User: The target is a polyketide cyclase from Ktedonobacteraceae.

Target sequence: MPSLRLTADINGTRETIFDLLADLAHYDRWLPGSRVFGGMTQVSPVSPGVGTTYADGPMRGSITEFNPPERITFEQSMPLKALLLTGKLEVRVRYALEATGSDGQATHVMREVTFHLHGILGAAQPLVVSTIRRESGRLLEMIKRYVERGVI

Starting binder: DELENLKADFWIHIVELSMLQKKPNPSRAEKEKLVSDMKANWEAAKAYQKSVGKPVPLVPAAEALYILTAKYFGLN

Structure prediction before any mutation:
């Protein structure tokens, strides 16, 4: 399965960043919409944890790893039908947060996206990489911008 | 990277098509916008191919997506 890993160094604690990532119902506070992210909806009404579910347009997902403040993993999928061709995109997003700097005041964030495009559309899998790279870079930039906003 | 952005947009058009095909009553305006965006992606891929002076597989792929989607929506 292909995977993409991006990192960012953010001037904020792991706890601050983890809480941002875990607060699925309020992603709109830090993550503007894009052509591939319309906004988190149908978020489970319970506290975040393994098994918390959500939607983003046709994408359906859940938290599958929840180890605050250091690791959170999402697994999500959507069915696809383009003209007469069918497929399914499965995506795993794994965050790892490592404390850096004096007294853990900064964080090294790793975002790893693993994906698989099933069905006859699977021939388009190399094209999915370009979209994932662009969106993953955007997400890390938005996290950084939001978290560092409070450090004036 | 221009080529990476063209590839990303091509994939996004496939996803947008999938969503539009599932919609119960898509407007003609929505269909026309998607097809227009696909055409623009194909034209940009052709320009990129010309600028690098060698075949770019995205060009025929983007052409096919544009033509077949326009035909599928009756916008020939």
């Amino acid at each position: 399965m292909p995977s993409l890993r991006l990192t960012a160094d953010i001037n904020g604690t792991r706890e601050t960043i983890f809480d941002l990532l875990a607060d699925l119902a309020h992603y709109d506070r830090w993550l503007p919409g894009s052509r591939v992210f319309g906004g988190m909806t149908q978020v489970s009404p319970v506290s975040p944890g393994v098994g918390t579910t959500y939607a983003d347009g046709p994408m359906r997902g859940s938290i599958t790893e929840f180890n605050p403040p250091e690791r959170i993993t999402f697994e999500q999928s959507m069915p696809l039908k383009a003209l007469l061709l069918t497929g399914k995109l499965e995506v795993r997003v794994r965050y790892a947060l490592e404390a850096t700097g004096s007294d853990g005041q900064a964080t090294h964030v790793m975002r790893e996206v693993t994906f698989h495009l099933h069905g006859i559309l699977g021939a388009a899998q190399p094209l999915v990489v370009s979209t994932i790279r662009r969106e993953s870079g955007r997400l890390l930039e938005m996290i950084k911008r939001y978290v560092e906003r409070g450090v004036i | 990277d221009e080529l990476e952005n063209l590839k990303a947009d091509f994939w996004i058009h496939i996803v947008e098509l999938s969503m539009l095909q599932k919609k119960p009553n898509p407007s003609r305006a929505e269909k026309e916008k998607l097809v227009s965006d696909m055409k623009a992606n194909w034209e940009a891929a052709k320009a990129y191919q010309k600028s690098v002076g060698k075949p770019v597989p995205l060009v025929p792929a983007a052409e096919a997506l544009y033509i077949l989607t326009a035909k599928y929506f009756g916008l020939n």

Every structure and outcome here is a computed prediction, with no binding measurements behind it.

In the first trial, are the binder replacements p.Lys7Pro, p.Ile12Thr and p.Leu17Ile predicted to improve on the starting design?

Reply: No, they are a large step backward. Originally, Lys7 rests on target Leu127, Ile12 on target Arg35, Val36 and Thr131, and Leu17 on target Ala82 and Leu83. The variant cannot be placed reliably. Proline may disrupt the first helix, which carries all three positions, but its effect is not isolated.

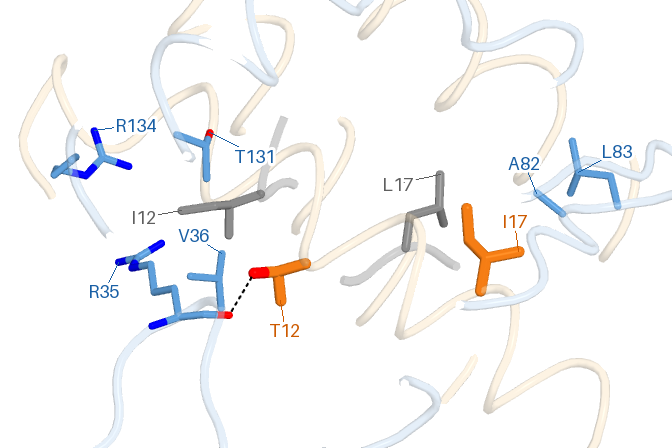
Binder p.Ile12Thr and p.Leu17Ile near target Arg35, Val36, Ala82 and Leu83, with old side chains gray, new ones orange and target residues blue. These views use one predicted model apiece and draw its polar contacts as dashes; the text counts only contacts that most of the models share.

User: Does p.Val52Ile give a predicted gain in affinity?

Reply: No, predicted affinity is about unchanged. Neither side chain at this site in the second helix keeps contact with the target, so the starting design stays.

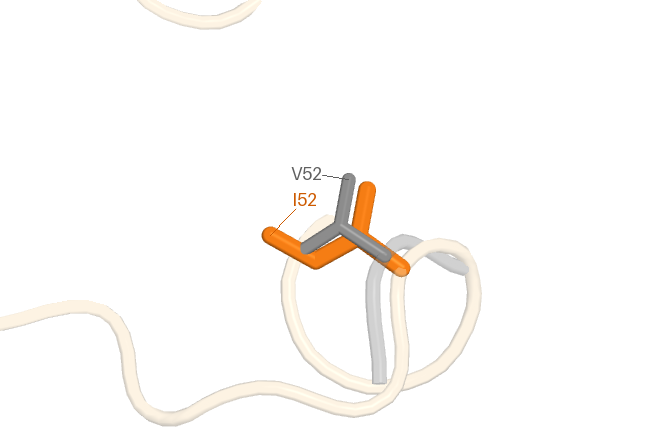
Binder p.Val52Ile, with no target residue close enough to draw.

User: Would p.Met19Pro make a stronger or weaker candidate?

Reply: Weaker, the predictions suggest. Met19 lies against target Pro58, a contact proline loses, and the salt bridge to target Arg35 passes from binder Asp9 to Asp37. Proline lacks a backbone amide hydrogen and probably disturbs the first helix.

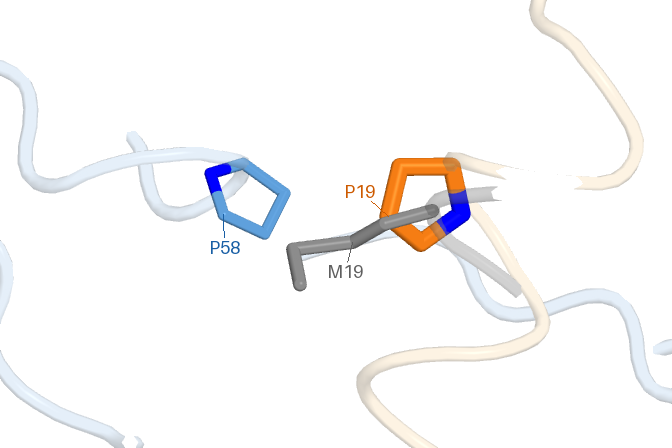
Binder p.Met19Pro beside target Pro58.

User: Do p.Asn5Glu, p.Gln21Tyr and p.Lys22Leu reduce predicted affinity?

Reply: Yes, they reduce it. Glu5 turns a hydrogen bond with target Arg134 into a salt bridge, and binder Ser18 gains a backbone bond to target Lys81. However, Tyr21 gives up glutamine's contacts with target Ala82 and Leu83 to lean on Lys81. Leu22 touches target Pro79 and Lys81 but cannot keep lysine's hydrogen bond to the Pro79 backbone. Those losses may outweigh the gains.

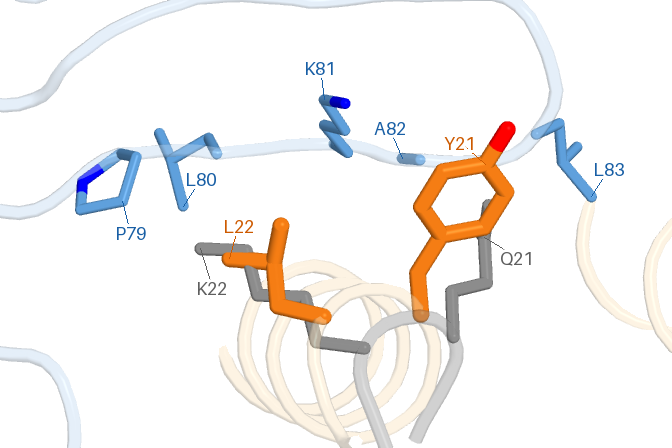
Binder p.Gln21Tyr and p.Lys22Leu along target Pro79 to Leu83.

User: Is p.His13Asn a predicted improvement?

Reply: Yes, and it becomes the best design so far. Both side chains hydrogen-bond to target Arg35, whose salt bridge moves from binder Asp9 to Asp37. Binder Gln21 and Lys22 also settle against target Lys81 and Pro79, respectively. The smaller amide may allow a better fit around the arginine.

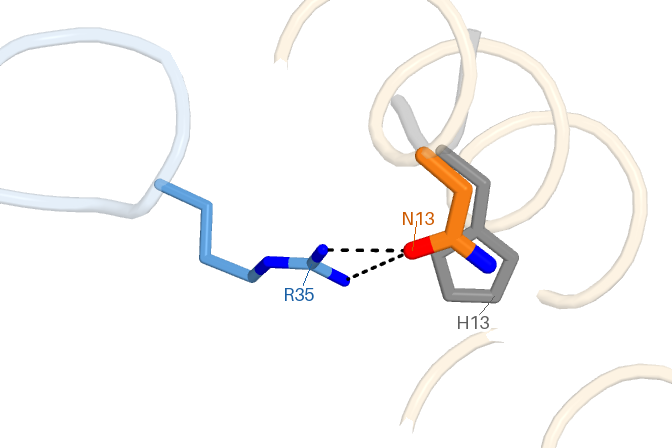
Binder p.His13Asn beside target Arg35.

User: Do p.Glu4Leu, p.Phe10Trp and p.Ser18Glu bring a predicted affinity gain?

Reply: No, predicted affinity falls sharply, leaving no dependable binding arrangement. Leucine cannot reproduce Glu4's hydrogen bond to target Ser130 or salt bridge to Arg133. Larger side chains might also crowd the places where Phe10 meets target Leu127 and Ser18 meets target Leu80 and Lys81. Any of these could contribute.

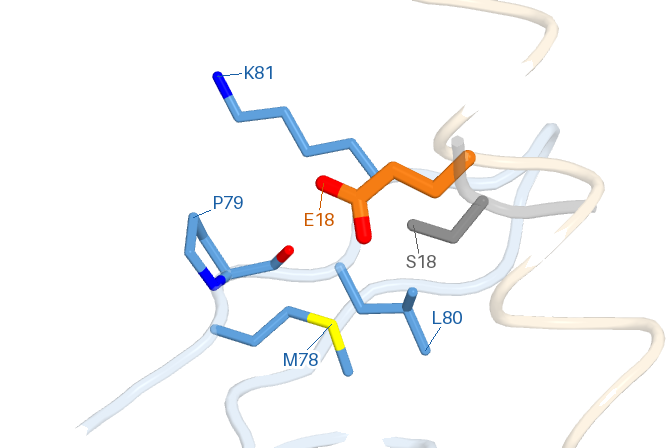
Binder p.Ser18Glu near target Met78 to Lys81.

User: Would p.Glu4Asp, p.Asn5Glu and p.Lys22Asp make a stronger or weaker candidate?

Reply: Neither; the prediction is about equivalent, so they are not kept. Asp4 preserves the bonds to target Ser130 and Arg133, suggesting that either acid serves. Glu5 gains a salt bridge with target Arg134, while Asp22 loses hold of target Pro79. These effects may cancel or simply be small.

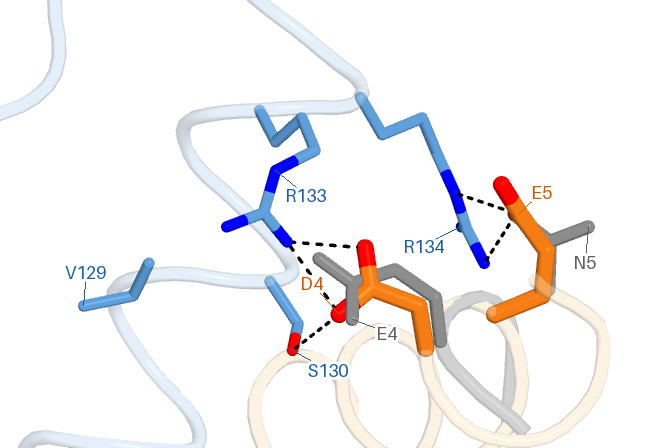
Binder p.Glu4Asp and p.Asn5Glu near target Ser130, Arg133 and Arg134.

User: Do p.Ile12Thr, p.Asn13His and p.Met19Glu lower predicted affinity?

Reply: Yes, greatly, and no reliable complex emerges. Threonine puts a smaller, polar group where Ile12 meets target Arg35, Val36 and Thr131. His13 undoes the earlier gain beside Arg35, and Glu19 brings charge where methionine touches target Pro58. Histidine is tolerated in the starting design, so the other replacements are likelier causes.

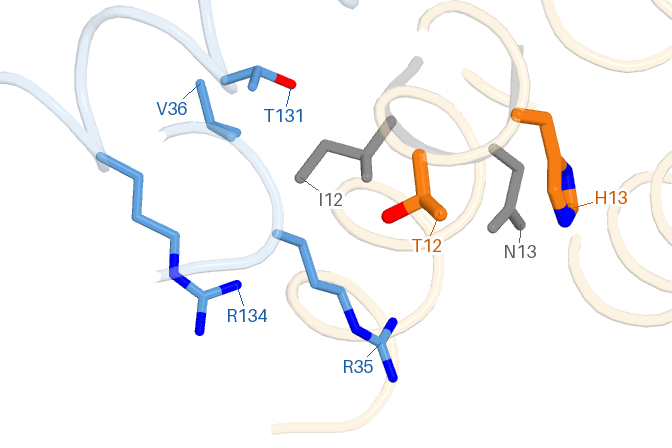
Binder p.Ile12Thr and p.Asn13His near target Arg35, Val36 and Thr131.

User: Are p.Pro24Lys, p.Ala45Val and p.Leu65Phe predicted to improve on the best design so far?

Reply: Yes, and all three carry forward. Loop position 24 and second-helix position 45 make no lasting target contact before or after. In the third helix, Phe65 reaches target Leu83, which leucine does not. Binder Leu58 also gains target Leu127, while Ser18 and Gln21 stop packing against target Lys81. The added hydrophobic cover plausibly helps, though no replacement is tested alone.

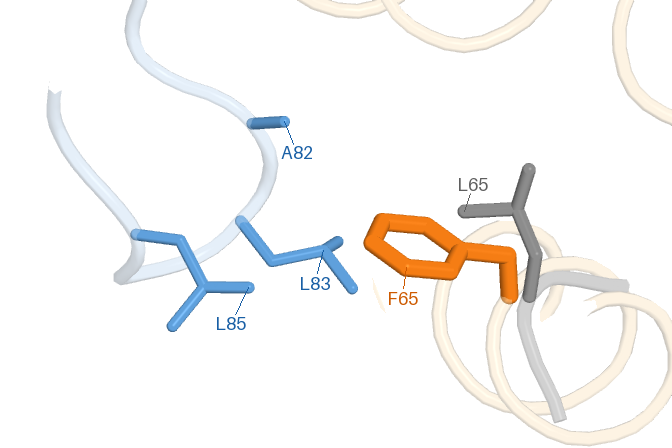
Binder p.Leu65Phe near target Ala82, Leu83 and Leu85.

User: Is there a predicted affinity gain from p.Asp9Gln, p.Ile12Val and p.Leu58His?

Reply: No, predicted affinity drops. Neutral Gln9 loses the salt bridge with target Arg134 and only grazes it and Arg35. The shorter Val12 keeps target Arg35 but loses Val36 and Thr131. His58 still touches target Leu127, though it is more polar than leucine. Lost charge pairing and looser packing could both matter.

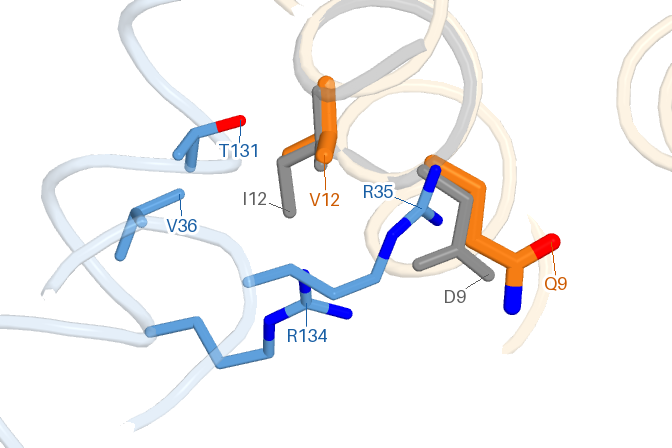
Binder p.Ile12Val and p.Asp9Gln near target Arg35, Val36, Thr131 and Arg134.

User: Would p.Phe73Tyr make a stronger or weaker candidate?

Reply: Neither, as modelled, and it is not kept. Neither ring at this third-helix position engages the target consistently, so the added hydroxyl appears to offer nothing.

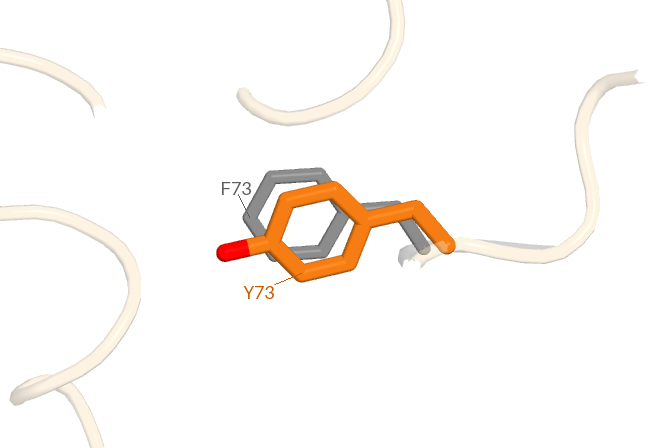
Binder p.Phe73Tyr, with no target residue near enough to show.

User: Do p.Ser18Glu, p.Lys22Trp and p.Phe65Lys reduce predicted affinity?

Reply: Yes, by a large margin. Glu18 keeps serine's contacts and adds a bond to the target Ala82 backbone, but Trp22 leaves target Pro79 for Gly57 and Pro58, and Lys65 loses target Leu83. Farther off, binder Glu4, Asn5 and Ala8 lose interactions with target Arg133, Arg134 and Thr131, respectively. The bulkier residues may shift the first helix, trading local contacts for distant ones.

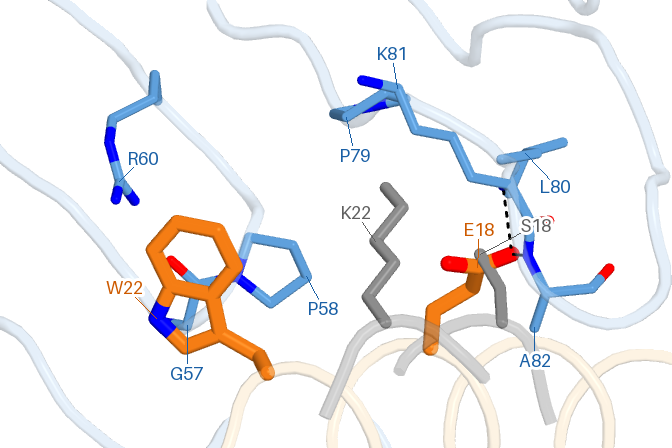
Binder p.Ser18Glu and p.Lys22Trp near target Gly57, Pro58 and Pro79 to Ala82.

User: Is p.Lys7Met predicted to be an improvement?

Reply: No, it is roughly equal, and Lys7 stays. Methionine keeps target Leu127 and adds Pro126, but binder Glu4 and Lys22 lose hydrogen bonds and Leu58 loses the target. Either long side chain seems able to cover Leu127.

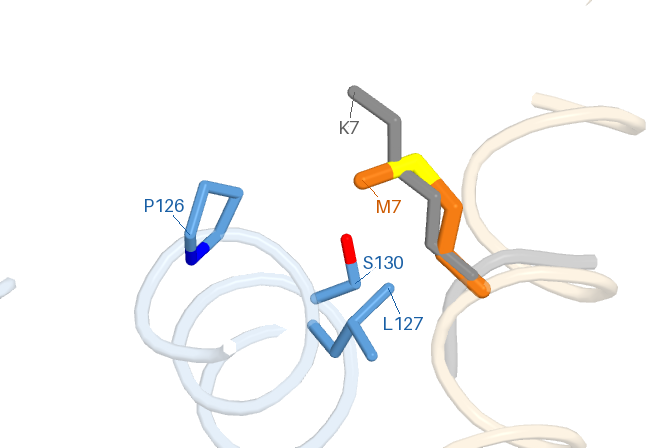
Binder p.Lys7Met near target Pro126, Leu127 and Ser130.

User: Do p.Ala8Gln, p.Phe10Trp and p.Leu17Ala give a predicted gain in affinity?

Reply: No, a large predicted loss, with no trustworthy placement of the binder. Ala8 sits tight against target Ser130 and Thr131, where glutamine may not fit. Trp10 enlarges the ring beside target Leu127, while Ala17 removes most of the side chain covering target Ala82 and Leu83. Their effects cannot be separated.

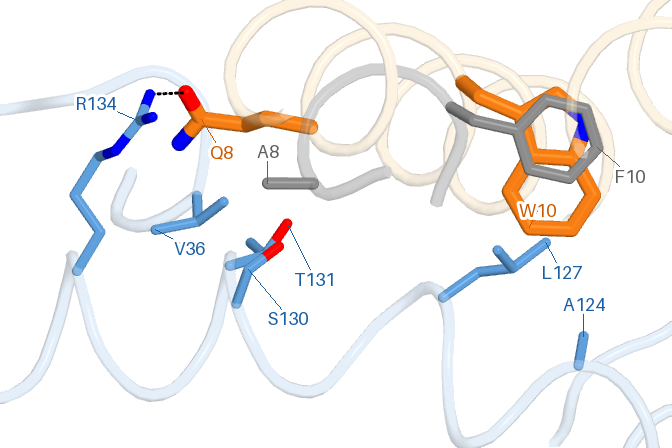
Binder p.Ala8Gln and p.Phe10Trp near target Leu127, Ser130 and Thr131.

User: Would p.Thr69Arg make a stronger or weaker candidate?

Reply: It is predicted to be equivalent and is not kept. Both side chains merely brush target Leu83 from the third helix. Binder Tyr72 gains target Leu84 while binder Leu58 loses target Leu127, perhaps an even exchange.

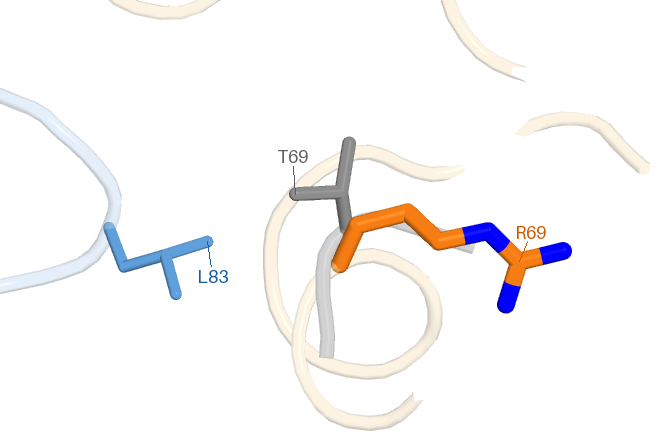
Binder p.Thr69Arg beside target Leu83.

User: Do p.Met19Ala, p.Asn25Asp and p.Val45Ile reduce predicted affinity?

Reply: No, they raise it, giving a new best design so far. Ala19 loses target Pro58, while loop position 25 and helix position 45 remain without steady target contact. The contacts do not explain the gain. Since alanine favors helices, this does suggest that the earlier proline costs more through its backbone than through losing Pro58.

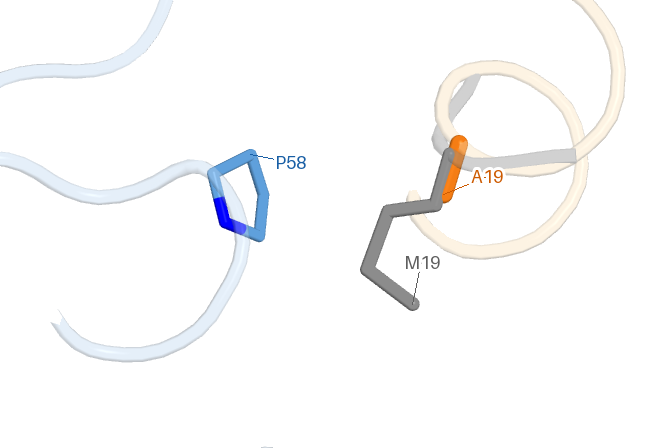
Binder p.Met19Ala beside target Pro58.

User: Are p.Glu4Lys, p.Phe10Ile and p.Asp37Ser predicted to be an improvement?

Reply: No, a large step backward. Lys4 replaces a salt bridge with a like charge beside target Arg133, and Ser37 trades its salt bridge with target Arg35 for a hydrogen bond. Ile10 still touches target Leu127. Despite some added packing around target Pro79 and Lys81, binder Ile12, Asn13 and Phe65 lose target Thr131, Arg35 and Leu83, respectively. Poorer charge matching is a likely contributor.

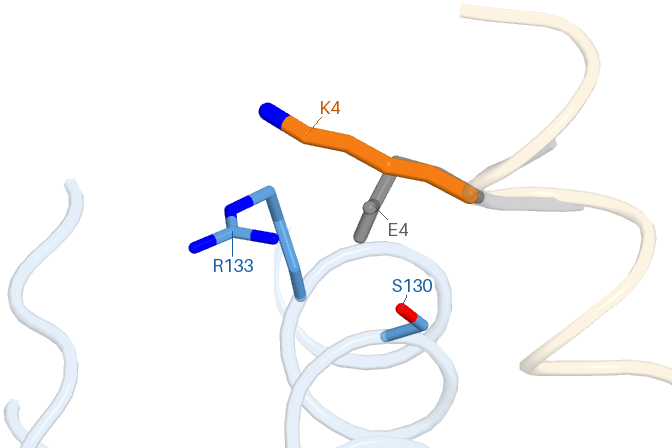
Binder p.Glu4Lys near target Ser130 and Arg133.

User: Which design is best overall, and what does this target want from a binder?

Reply: The best carries p.His13Asn, p.Met19Ala, p.Pro24Lys, p.Asn25Asp, p.Ala45Ile (by way of valine) and p.Leu65Phe. It is predicted to be far better than the start, with a confidently modelled interface.

Final binder: DELENLKADFWINIVELSALQKKKDPSRAEKEKLVSDMKANWEAIKAYQKSVGKPVPLVPAAEAFYILTAKYFGLN

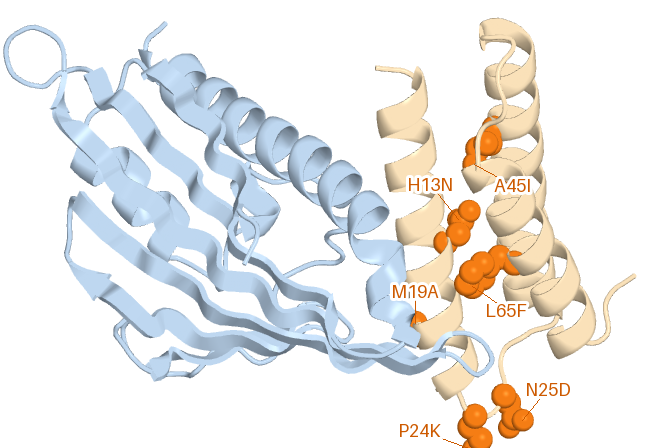
The whole final complex, with the target pale blue, the binder pale orange and side chains that differ from the start as orange spheres.

The predictions favor an unbroken first helix with a hydrophobic face. Binder Trp11, never varied, nestles among target Leu80, Leu117, Ala124, Leu127, Val128 and Thr131. Around it, the favored design keeps a small Ala8, a full-sized Ile12, Val15 against target Met78, and Phe10 and Leu58 against target Leu127. Target Leu83 is covered by binder Leu17, Leu68, Tyr72 and the added Phe65.

The target's arginines favor acidic or amide partners: an acid at binder position 4 for Arg133, Asn5 and Asp9 for Arg134, and Asn13, Glu16 and Asp37 for Arg35. Binder Ser18, Gln21 and Lys22 supply hydrogen bonds to the target backbone between Pro79 and Leu83. Only Asn13 improves the design in isolation.

The predictions argue against proline in the first helix and, less firmly because the replacements come in groups, against positive charge at position 4, bulk at 8 or 18, smaller side chains at 12 or 17, and replacing Phe10 or Phe65.